# An antibody Fv against a Bacteroidales DUF5640 protein

The binder covered a surface of strands and loops on a DUF5640 domain-containing protein from Bacteroidales. VH lay mainly over hydrophobic side chains, while VL reached acidic ones. All structures and binding effects here were computed, and none was measured.

Target: MSAVKKFGFLFLLTATMLAIPGCNKEENIVGTWSGYDPIEEISYTYTFNADGSYTLTGTEKGYNGNDGSVEFARFSEFGNYTFSKESSYLTMTGEKGVEVYKATISDKTLILSGIDVFITLTKQ

Starting design: VH: EVQLVESGGGLVQPGGSLRLSCAASGFTDDIYVLHWVRQAPGKGLEWVASIFPELGLTSYADSVKGRFTISADTSKNTAYLQMNSLRAEDTAVYYCARPEISVPSGYSGTRYNGFHYWGQGTLVTVSS VL: DIQMTQSPSSLSASVGDRVTITCRASQSGRVTVAWYQQKPGKAPKLLIYSNTNLQSGVPSRFSGSRSGTDFTLTISSLQPEDFATYYCQQNRRLPWTFGQGTKVEIK

Co-folded model of the target and the binder:
């Protein structure tokens, strides 16, 4: 998506980017977090594992290009993440590339803030 | 009251430089996502650049890449647009803008917010 | 990049008319649109975000909808303060792109 000066070097390490062990200092992001997009009518779930892996599963509302009728597409993504409590940076590396968010956690709420999207999640 | 105020516009010759500022006040969140949007006289809106300083994320329209640099000083709640190698087609009113990023208690989901907050704009004129 | 083709470029209408403005995205799939109103000499004002959501403080006569790649702003009963230029914006994927604008004028 966007090229970022600080993170530009990481897109060249598609197979070995995950060589940094123990980057997650706290287990507070570890777990399963659910969200619902009432605008697109999507239920989705992030699972962050202690081993630095994650999954994202859910459905996404779509429209038939001919008549505009509603269709639901299922999706599943997986990859690896790093999270720094000090910087609040969450980096997720999946099959479609690298995503970076500011991740803030308060009690059962996780907010992922990106340059073009905001995601609020509730711990299961 | 939340407010965005642009400054730094003016008349400049082709090849010259200007630095625009966007001062933000009254926002209660700690996220300083900020966008620059320009509008040439009598024309439509064109997105120029975006910054999320805490993540070190910047993005630029192709028309300005390599010439414009967006930056921020979060201690001053101010974003900047350094415009170098200016061309006549850069003549426009430059707005800074940002989305509403506050989330109601208990909300869960993905949002693609539009730009709710805009400054008044500052005019940049590039001519000989 | 996703281009937004906005139509019509201008229209003339009377107070009380139903007005419809359309933006067509150049690609199918995941496209999200915001709508803005702009009066001469003023910054744009957000009306609709995420295709259909009315921004706080915007009158309920404004509504947004989507059918395929066509995104529509509707003003159900035009008021004197609604004579302005309207823009759509694709804002799900960078680079964000605006439609060319639609000027709504008094008939």
């Amino acid at each position: 998506m966007s090229a970022v000066k600080k993170f530009g070097f990481l897109f060249l390490l598609t197979a070995t980017m995950l060589a940094i062990p123990g980057c997650n200092k706290e287990e507070n992001i570890v777990g399963t977090w659910s969200g619902y997009d009432p605008i697109e009518e999507i239920s989705y779930t992030y699972t962050f594992n202690a081993d630095g892996s994650y999954t994202l599963t859910g459905t996404e509302k779509g429209y038939n290009g001919n008549d505009g009728s509603v269709e639901f597409a299922r999706f599943s993504e997986f990859g690896n993440y790093t999270f720094s409590k000090e910087s609040s940076y969450l980096t997720m590396t999946g099959e479609k590339g690298v995503e970076v968010y500011k991740a803030t956690i308060s009690d059962k709420t996780l907010i992922l803030s990106g340059i073009d999207v905001f995601i609020t999640l509730t711990k299961q | 009251e939340v407010q965005l105020v642009e400054s730094g516009g003016g008349l400049v010759q082709p090849g010259g430089s200007l630095r625009l500022s966007c001062a933000a006040s009254g926002f209660t969140d700690d996220i300083y996502v900020l966008h620059w949007v320009r509008q040439a006289p009598g024309k439509g809106l064109e997105w120029v650049a975006s910054i999320f300083p805490e993540l070190g994320l910047t993005s630029y329209a192709d028309s300005v890449k390599g010439r414009f640099t967006i930056s921020a000083d979060t201690s001053k709640n101010t974003a900047y647009l350094q415009m170098n190698s200016l061309r006549a087609e850069d003549t426009a009113v430059y707005y800074c803008a940002r989305p509403e990023i506050s989330v109601p208690s208990g909300y869960s989901g993905t949002r693609y917010n539009g730009f709710h907050y805009w400054g008044q704009g500052t005019l940049v004129t590039v001519s000989s | 990049d996703i281009q937004m083709t906005q139509s019509p470029s201008s229209l003339s209408a009377s107070v009380g008319d139903r007005v419809t403005i359309t933006c067509r995205a150049s690609q199918s799939g995941r496209v999200t649109v915001a709508w803005y109103q702009q009066k001469p000499g003023k910054a744009p004002k957000l009306l609709i975000y995420s295709n259909t959501n009315l921004q706080s403080g915007v009158p309920s006569r404004f509504s947004g909808s989507r059918s395929g790649t066509d995104f529509t702003l509707t003003i159900s009963s035009l008021q004197p303060e609604d004579f302005a230029t309207y823009y759509c914006q694709q804002n799900r994927r960078l680079p964000w792109t605006f439609g060319q604008g639609t000027k709504v004028e008094i008939k």

Numbering is sequential along each chain. Binder residues carry VH or VL, and unprefixed residues are the target's. Each round was compared with the reference, the best design up to then.

## Tyrosine in place of VL Gly29

For tyrosine in place of VL Gly29, predicted binding was far higher. The CDR-L1 glycine had made no lasting contact, whereas the ring lay against Glu60, Lys61 and Gly62, probably burying unused surface. This became the reference.

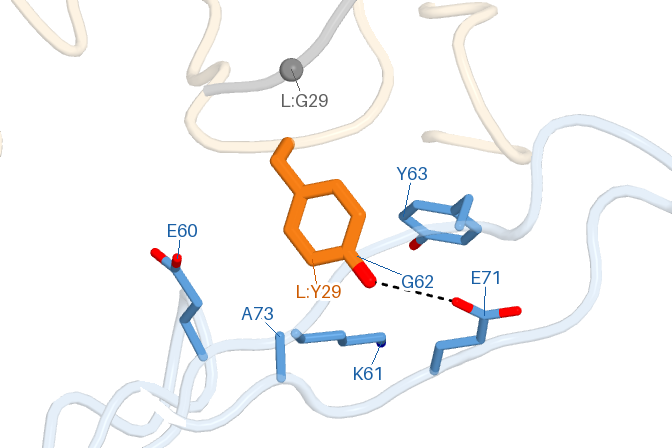
Tyrosine in place of VL Gly29 near Glu60, Lys61 and Gly62, with the old side chain gray, the new orange and target residues blue. Each close-up shows one of several predicted models, with close polar atoms joined by dashes; the description keeps to bonds found in a majority of the models.

## Alanine in place of VH Val33

When introduced into CDR-H1, alanine in place of VH Val33 severely impaired predicted binding. Valine had touched Ile115; alanine lost that contact, and the binder adopted a different pose. A methyl group seemed too small here, and valine stayed.

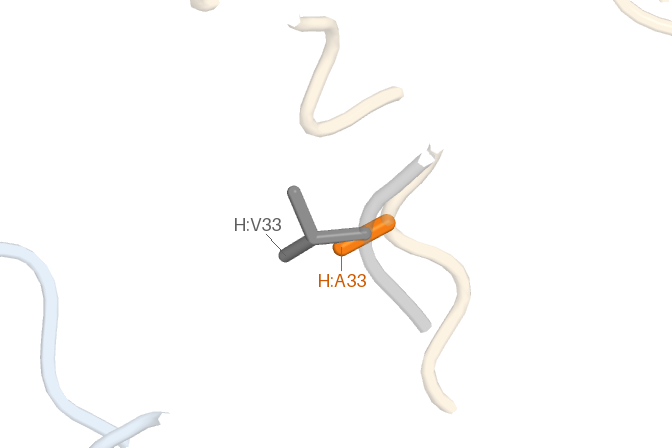
Alanine in place of VH Val33, with no target residue close enough to draw.

## Threonine in place of VH Leu55

Where threonine stood in place of VH Leu55, modelled affinity slipped. The CDR-H2 leucine had met Tyr89, Val100, Tyr101 and Lys102, but threonine reached only Tyr89. Its hydroxyl may have suited this largely hydrophobic patch poorly. The change was dropped.

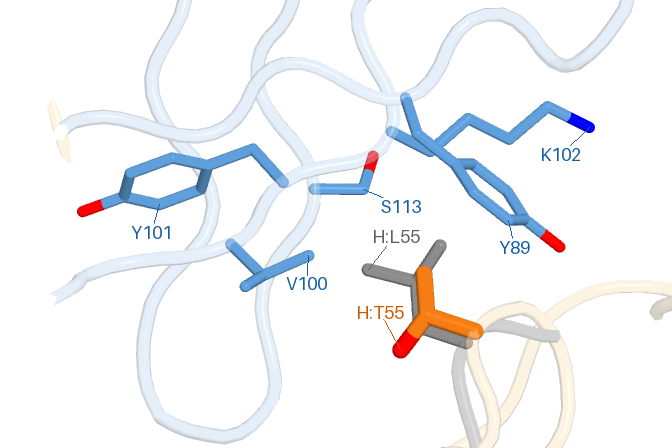
Threonine in place of VH Leu55, beside Tyr89, Val100, Tyr101 and Lys102.

## Phenylalanine in place of VL Trp96

The variant with phenylalanine in place of VL Trp96 showed poorer predicted binding. The smaller CDR-L3 ring lost tryptophan's contact with Asp116, perhaps for lack of reach. The pose shifted, breaking the salt bridge between VL Arg92 and Glu40. Tryptophan stayed.

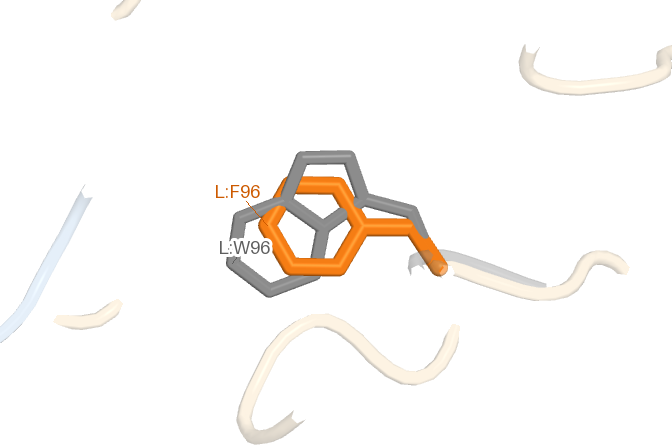
Phenylalanine in place of VL Trp96, with no target residue close enough to draw.

## Tyrosine in place of VH Thr110

Tyrosine in place of VH Thr110 was a keeper, predicted to bind better. The CDR-H3 threonine had touched Asp37 and hydrogen-bonded to Tyr44; tyrosine instead met Ile111 and Phe118. In the shifted pose, VH Arg111 paired with Asp37 and VH Tyr112 hydrogen-bonded to the Gly114 backbone. These gains apparently outweighed lost backbone bonds to Phe118 and Thr120.

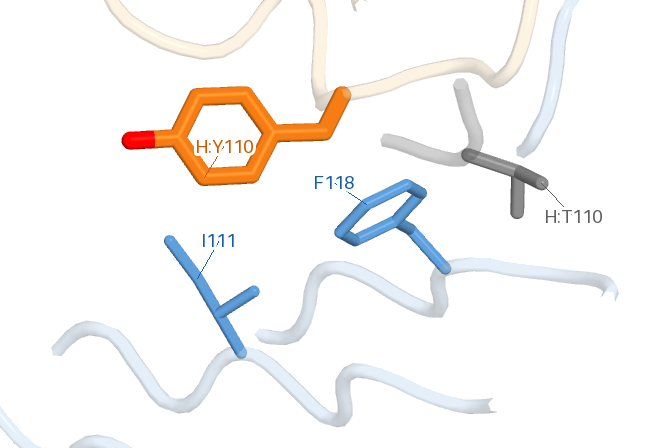
Tyrosine in place of VH Thr110, beside Ile111 and Phe118.

## Serine in place of VH Gly109

Benchmarked against the new reference, serine in place of VH Gly109 ranked far lower for predicted binding. Glycine had only grazed Thr120, while serine hydrogen-bonded to the Tyr36 and Thr120 backbones and touched Asp37. However, the pose shifted, separating VH Tyr110 from Ile111 and VH Leu55 from Val100. The loop may have needed glycine's flexibility, and glycine stayed.

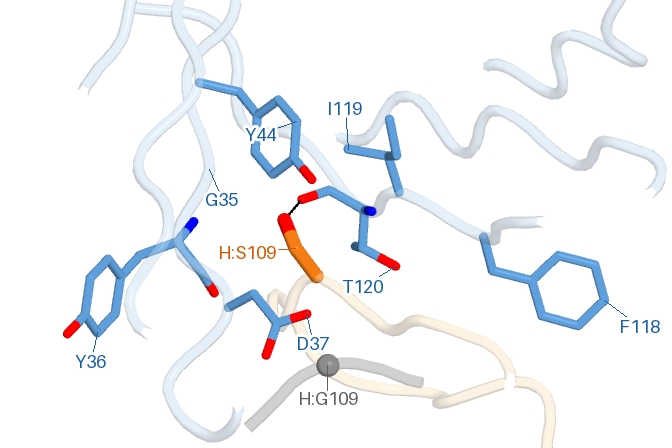
Serine in place of VH Gly109, near Tyr36, Asp37 and Thr120.

## Asparagine in place of VL Tyr29

For asparagine in place of VL Tyr29, computed binding was much lower. Tyrosine had covered Glu60, Lys61, Gly62 and Ala73 and hydrogen-bonded to Glu71. Asparagine met Phe75 and Glu77 instead, in a shifted pose. A small amide apparently could not replace the broad ring, which was retained.

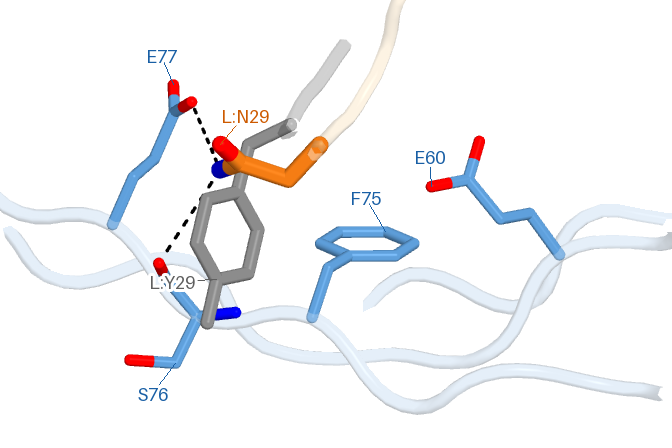
Asparagine in place of VL Tyr29, near Glu60, Phe75 and Glu77.

## VH Phe110 with VL Met29, Asn92 and Leu96

Introduced together, phenylalanine in place of VH Tyr110, methionine in place of VL Tyr29, asparagine in place of VL Arg92 and leucine in place of VL Trp96 greatly impaired predicted binding. The old residues had engaged Phe118, Glu60, Glu40 and Asp116 respectively, among others. The variant could not be placed reliably, so contacts offered no explanation. It was discarded.

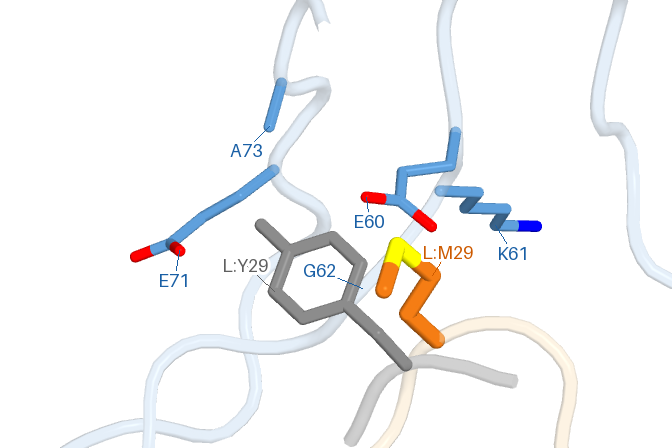
Methionine in place of VL Tyr29, laid onto the earlier pose near Glu60, Lys61 and Gly62.

## VH Val55, Tyr103 and Ile104 with VL Arg94

With valine in place of VH Leu55, tyrosine in place of VH Val103, isoleucine in place of VH Pro104 and arginine in place of VL Leu94, expected affinity climbed. VH Val55 kept Tyr89 and Val100 but lost Tyr101 and Lys102, while VH positions 103 and 104 still made no lasting contact. VL Arg94 exchanged leucine's contacts with Ile115 and Asp116 for salt bridges to Glu99 and Asp116. VL Arg92 and VL Arg93 gained bridges to Asp37 and Glu40 respectively. Charge pairing plausibly helped, though no change was isolated. All four entered the reference.

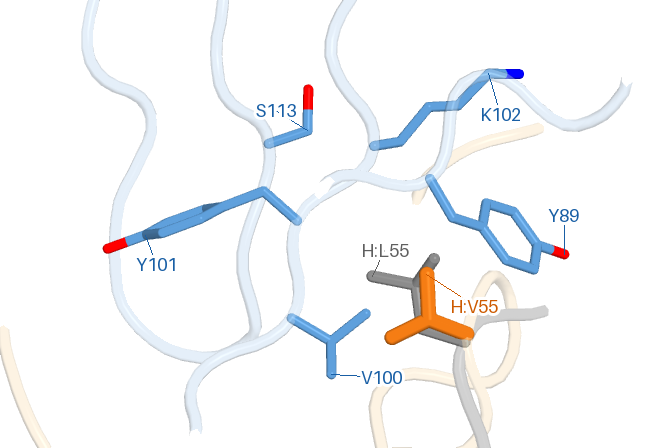
Valine in place of VH Leu55, beside Tyr89, Val100 and Lys102.

## VH Glu31, Tyr33, Tyr52 and Phe110

The variant with glutamate in place of VH Ile31, tyrosine in place of both VH Val33 and VH Phe52, and phenylalanine in place of VH Tyr110 showed far poorer predicted binding. In a different pose, VH Tyr33 still touched Ile115, but VH Glu31 and VH Phe110 had left Phe118 for Lys102, and VH Tyr52 had left the Ile115 loop for Tyr89 and Val100. Losing those hydrophobic contacts probably hurt. None was kept.

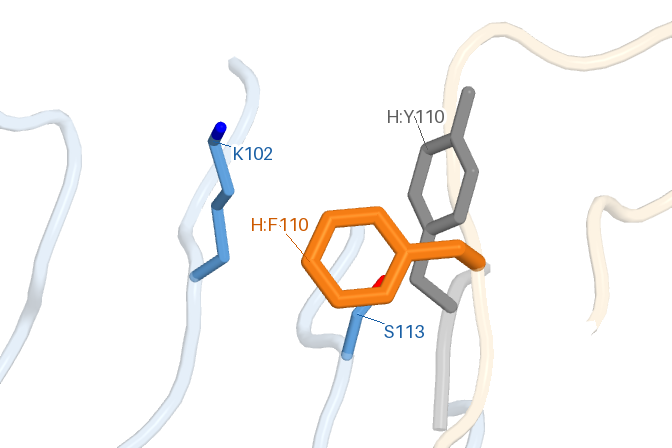
Phenylalanine in place of VH Tyr110, near Lys102 and Ser113.

## VH Asp54 and Gln107 with VL Ile29 and Leu94

Aspartate in place of VH Glu54, glutamine in place of VH Tyr107, isoleucine in place of VL Tyr29 and leucine in place of VL Arg94 were together predicted to bind worse, and were dropped. The pose differed, and the salt bridges to Lys102, Glu99 and Asp116 disappeared. VH Gln107 lost Pro38, and VL Ile29 met only Glu60 and Phe75. Any of these losses could have contributed.

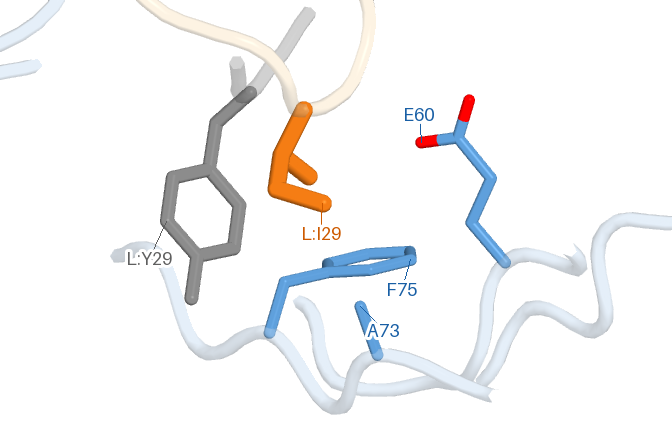
Isoleucine in place of VL Tyr29, near Glu60, Ala73 and Phe75.

## Phenylalanine in place of VL Arg30

Against the reference, phenylalanine in place of VL Arg30 ranked lower for modelled binding. Arginine had touched Ile42 and formed a salt bridge with Glu60. The ring met Glu60 and Phe75 but could not pair charges, the likely cost. The bridges from VL Arg92 to Asp37 and VL Arg93 to Glu40 also went. Arginine stayed.

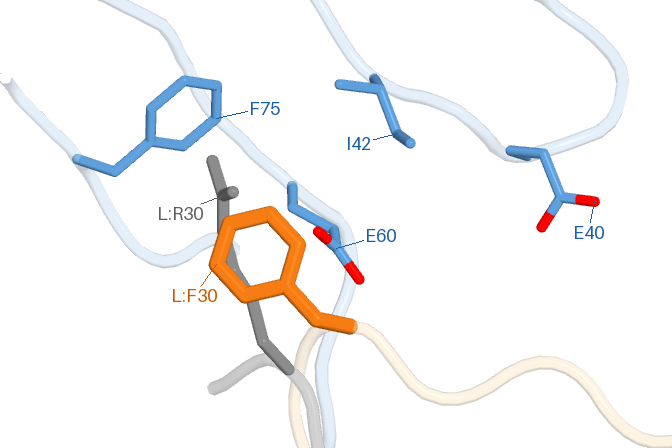
Phenylalanine in place of VL Arg30, near Ile42, Glu60 and Phe75.

## VH Lys52 and Thr110 with VL Ile29 and Ser30

For lysine in place of VH Phe52, threonine in place of VH Tyr110, isoleucine in place of VL Tyr29 and serine in place of VL Arg30, predicted binding was far lower. The pose shifted. Lysine hydrogen-bonded to Ser113 and Gly114, threonine lost Ile111, isoleucine scarcely reached Glu60, and serine reduced the Glu60 salt bridge to a hydrogen bond. Polar contacts apparently could not offset losing three rings and a charge pair. The reference stood.

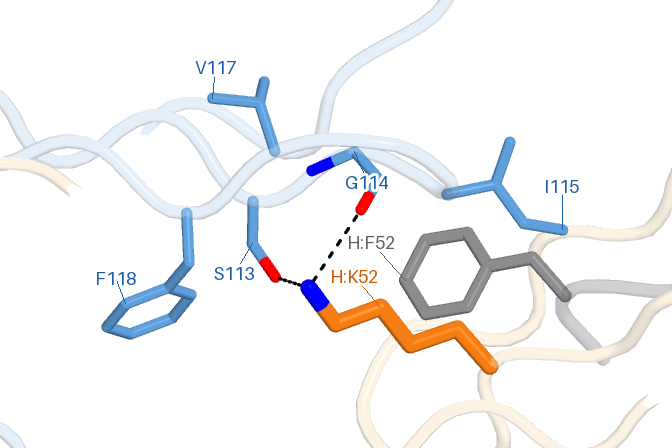
Lysine in place of VH Phe52, beside Ser113, Gly114 and Ile115.

## Valine in place of VH Phe52

Introduced alone, valine in place of VH Phe52 sharply impaired computed binding. Phenylalanine had spanned Ser113, Gly114 and Ile115, whereas valine touched only Ile115. VH Val33 also lost Ile115, and VH Val55 lost Tyr89. The ring's breadth seemed to matter beyond its hydrophobicity, and phenylalanine stayed.

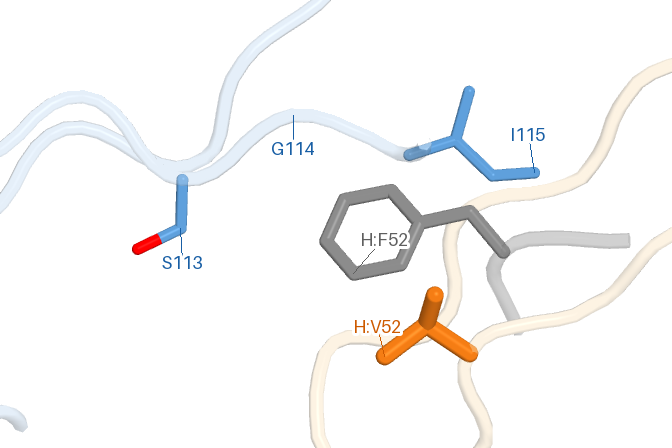
Valine in place of VH Phe52, near Ser113, Gly114 and Ile115.

## Isoleucine in place of VH Leu57

Where isoleucine stood in place of VH Leu57, predicted affinity was roughly preserved. It kept the Ile115 contact and added Val100, suggesting that either isomer fitted. Leucine remained.

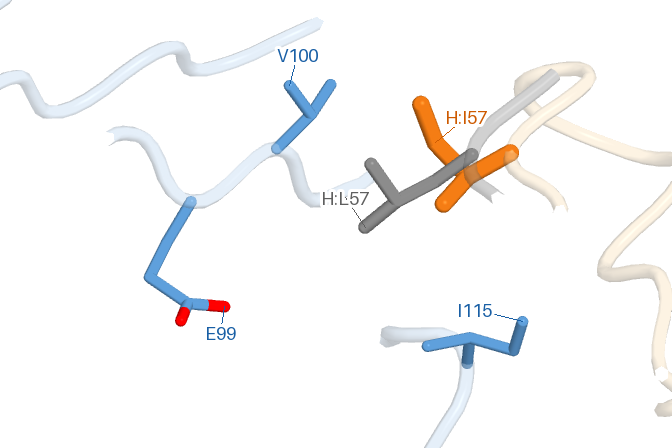
Isoleucine in place of VH Leu57, near Val100 and Ile115.

## The final design

The best design was predicted to bind far better than the start, with a confidently modelled interface. It carried VH Val55, Tyr103, Ile104 and Tyr110, and VL Tyr29 and Arg94.

Final design: VH: EVQLVESGGGLVQPGGSLRLSCAASGFTDDIYVLHWVRQAPGKGLEWVASIFPEVGLTSYADSVKGRFTISADTSKNTAYLQMNSLRAEDTAVYYCARPEISYISGYSGYRYNGFHYWGQGTLVTVSS VL: DIQMTQSPSSLSASVGDRVTITCRASQSYRVTVAWYQQKPGKAPKLLIYSNTNLQSGVPSRFSGSRSGTDFTLTISSLQPEDFATYYCQQNRRRPWTFGQGTKVEIK

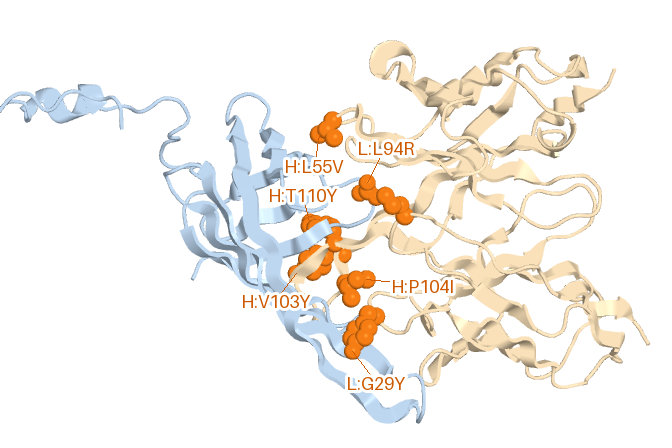
The final complex, with the target pale blue, the binder pale orange and side chains differing from the start as orange spheres.

## What the target wanted

The predictions favored hydrophobic cover around Ile115, from VH Val33, the ring of VH Phe52, and leucine or isoleucine at VH 57. They favored tyrosine at VH 110 against Ile111 and Phe118, tyrosine at VL 29 across Glu60 to Gly62, and tryptophan at VL 96 beside Asp116.

The acidic residues appeared to suit arginines: VL Arg30 faced Glu60, while VL Arg92, Arg93 and Arg94 shared Asp37, Glu40, Glu99 and Asp116. VH Glu54 complemented Lys102. Of these charges, only VL Arg30 was tested alone.

The predictions argued against shrinking the aromatic anchors or VH Val33, removing charge pairs, and placing threonine at VH 55 or serine at VH 109. Extra hydrogen bonds were no sure gain when established contacts were displaced.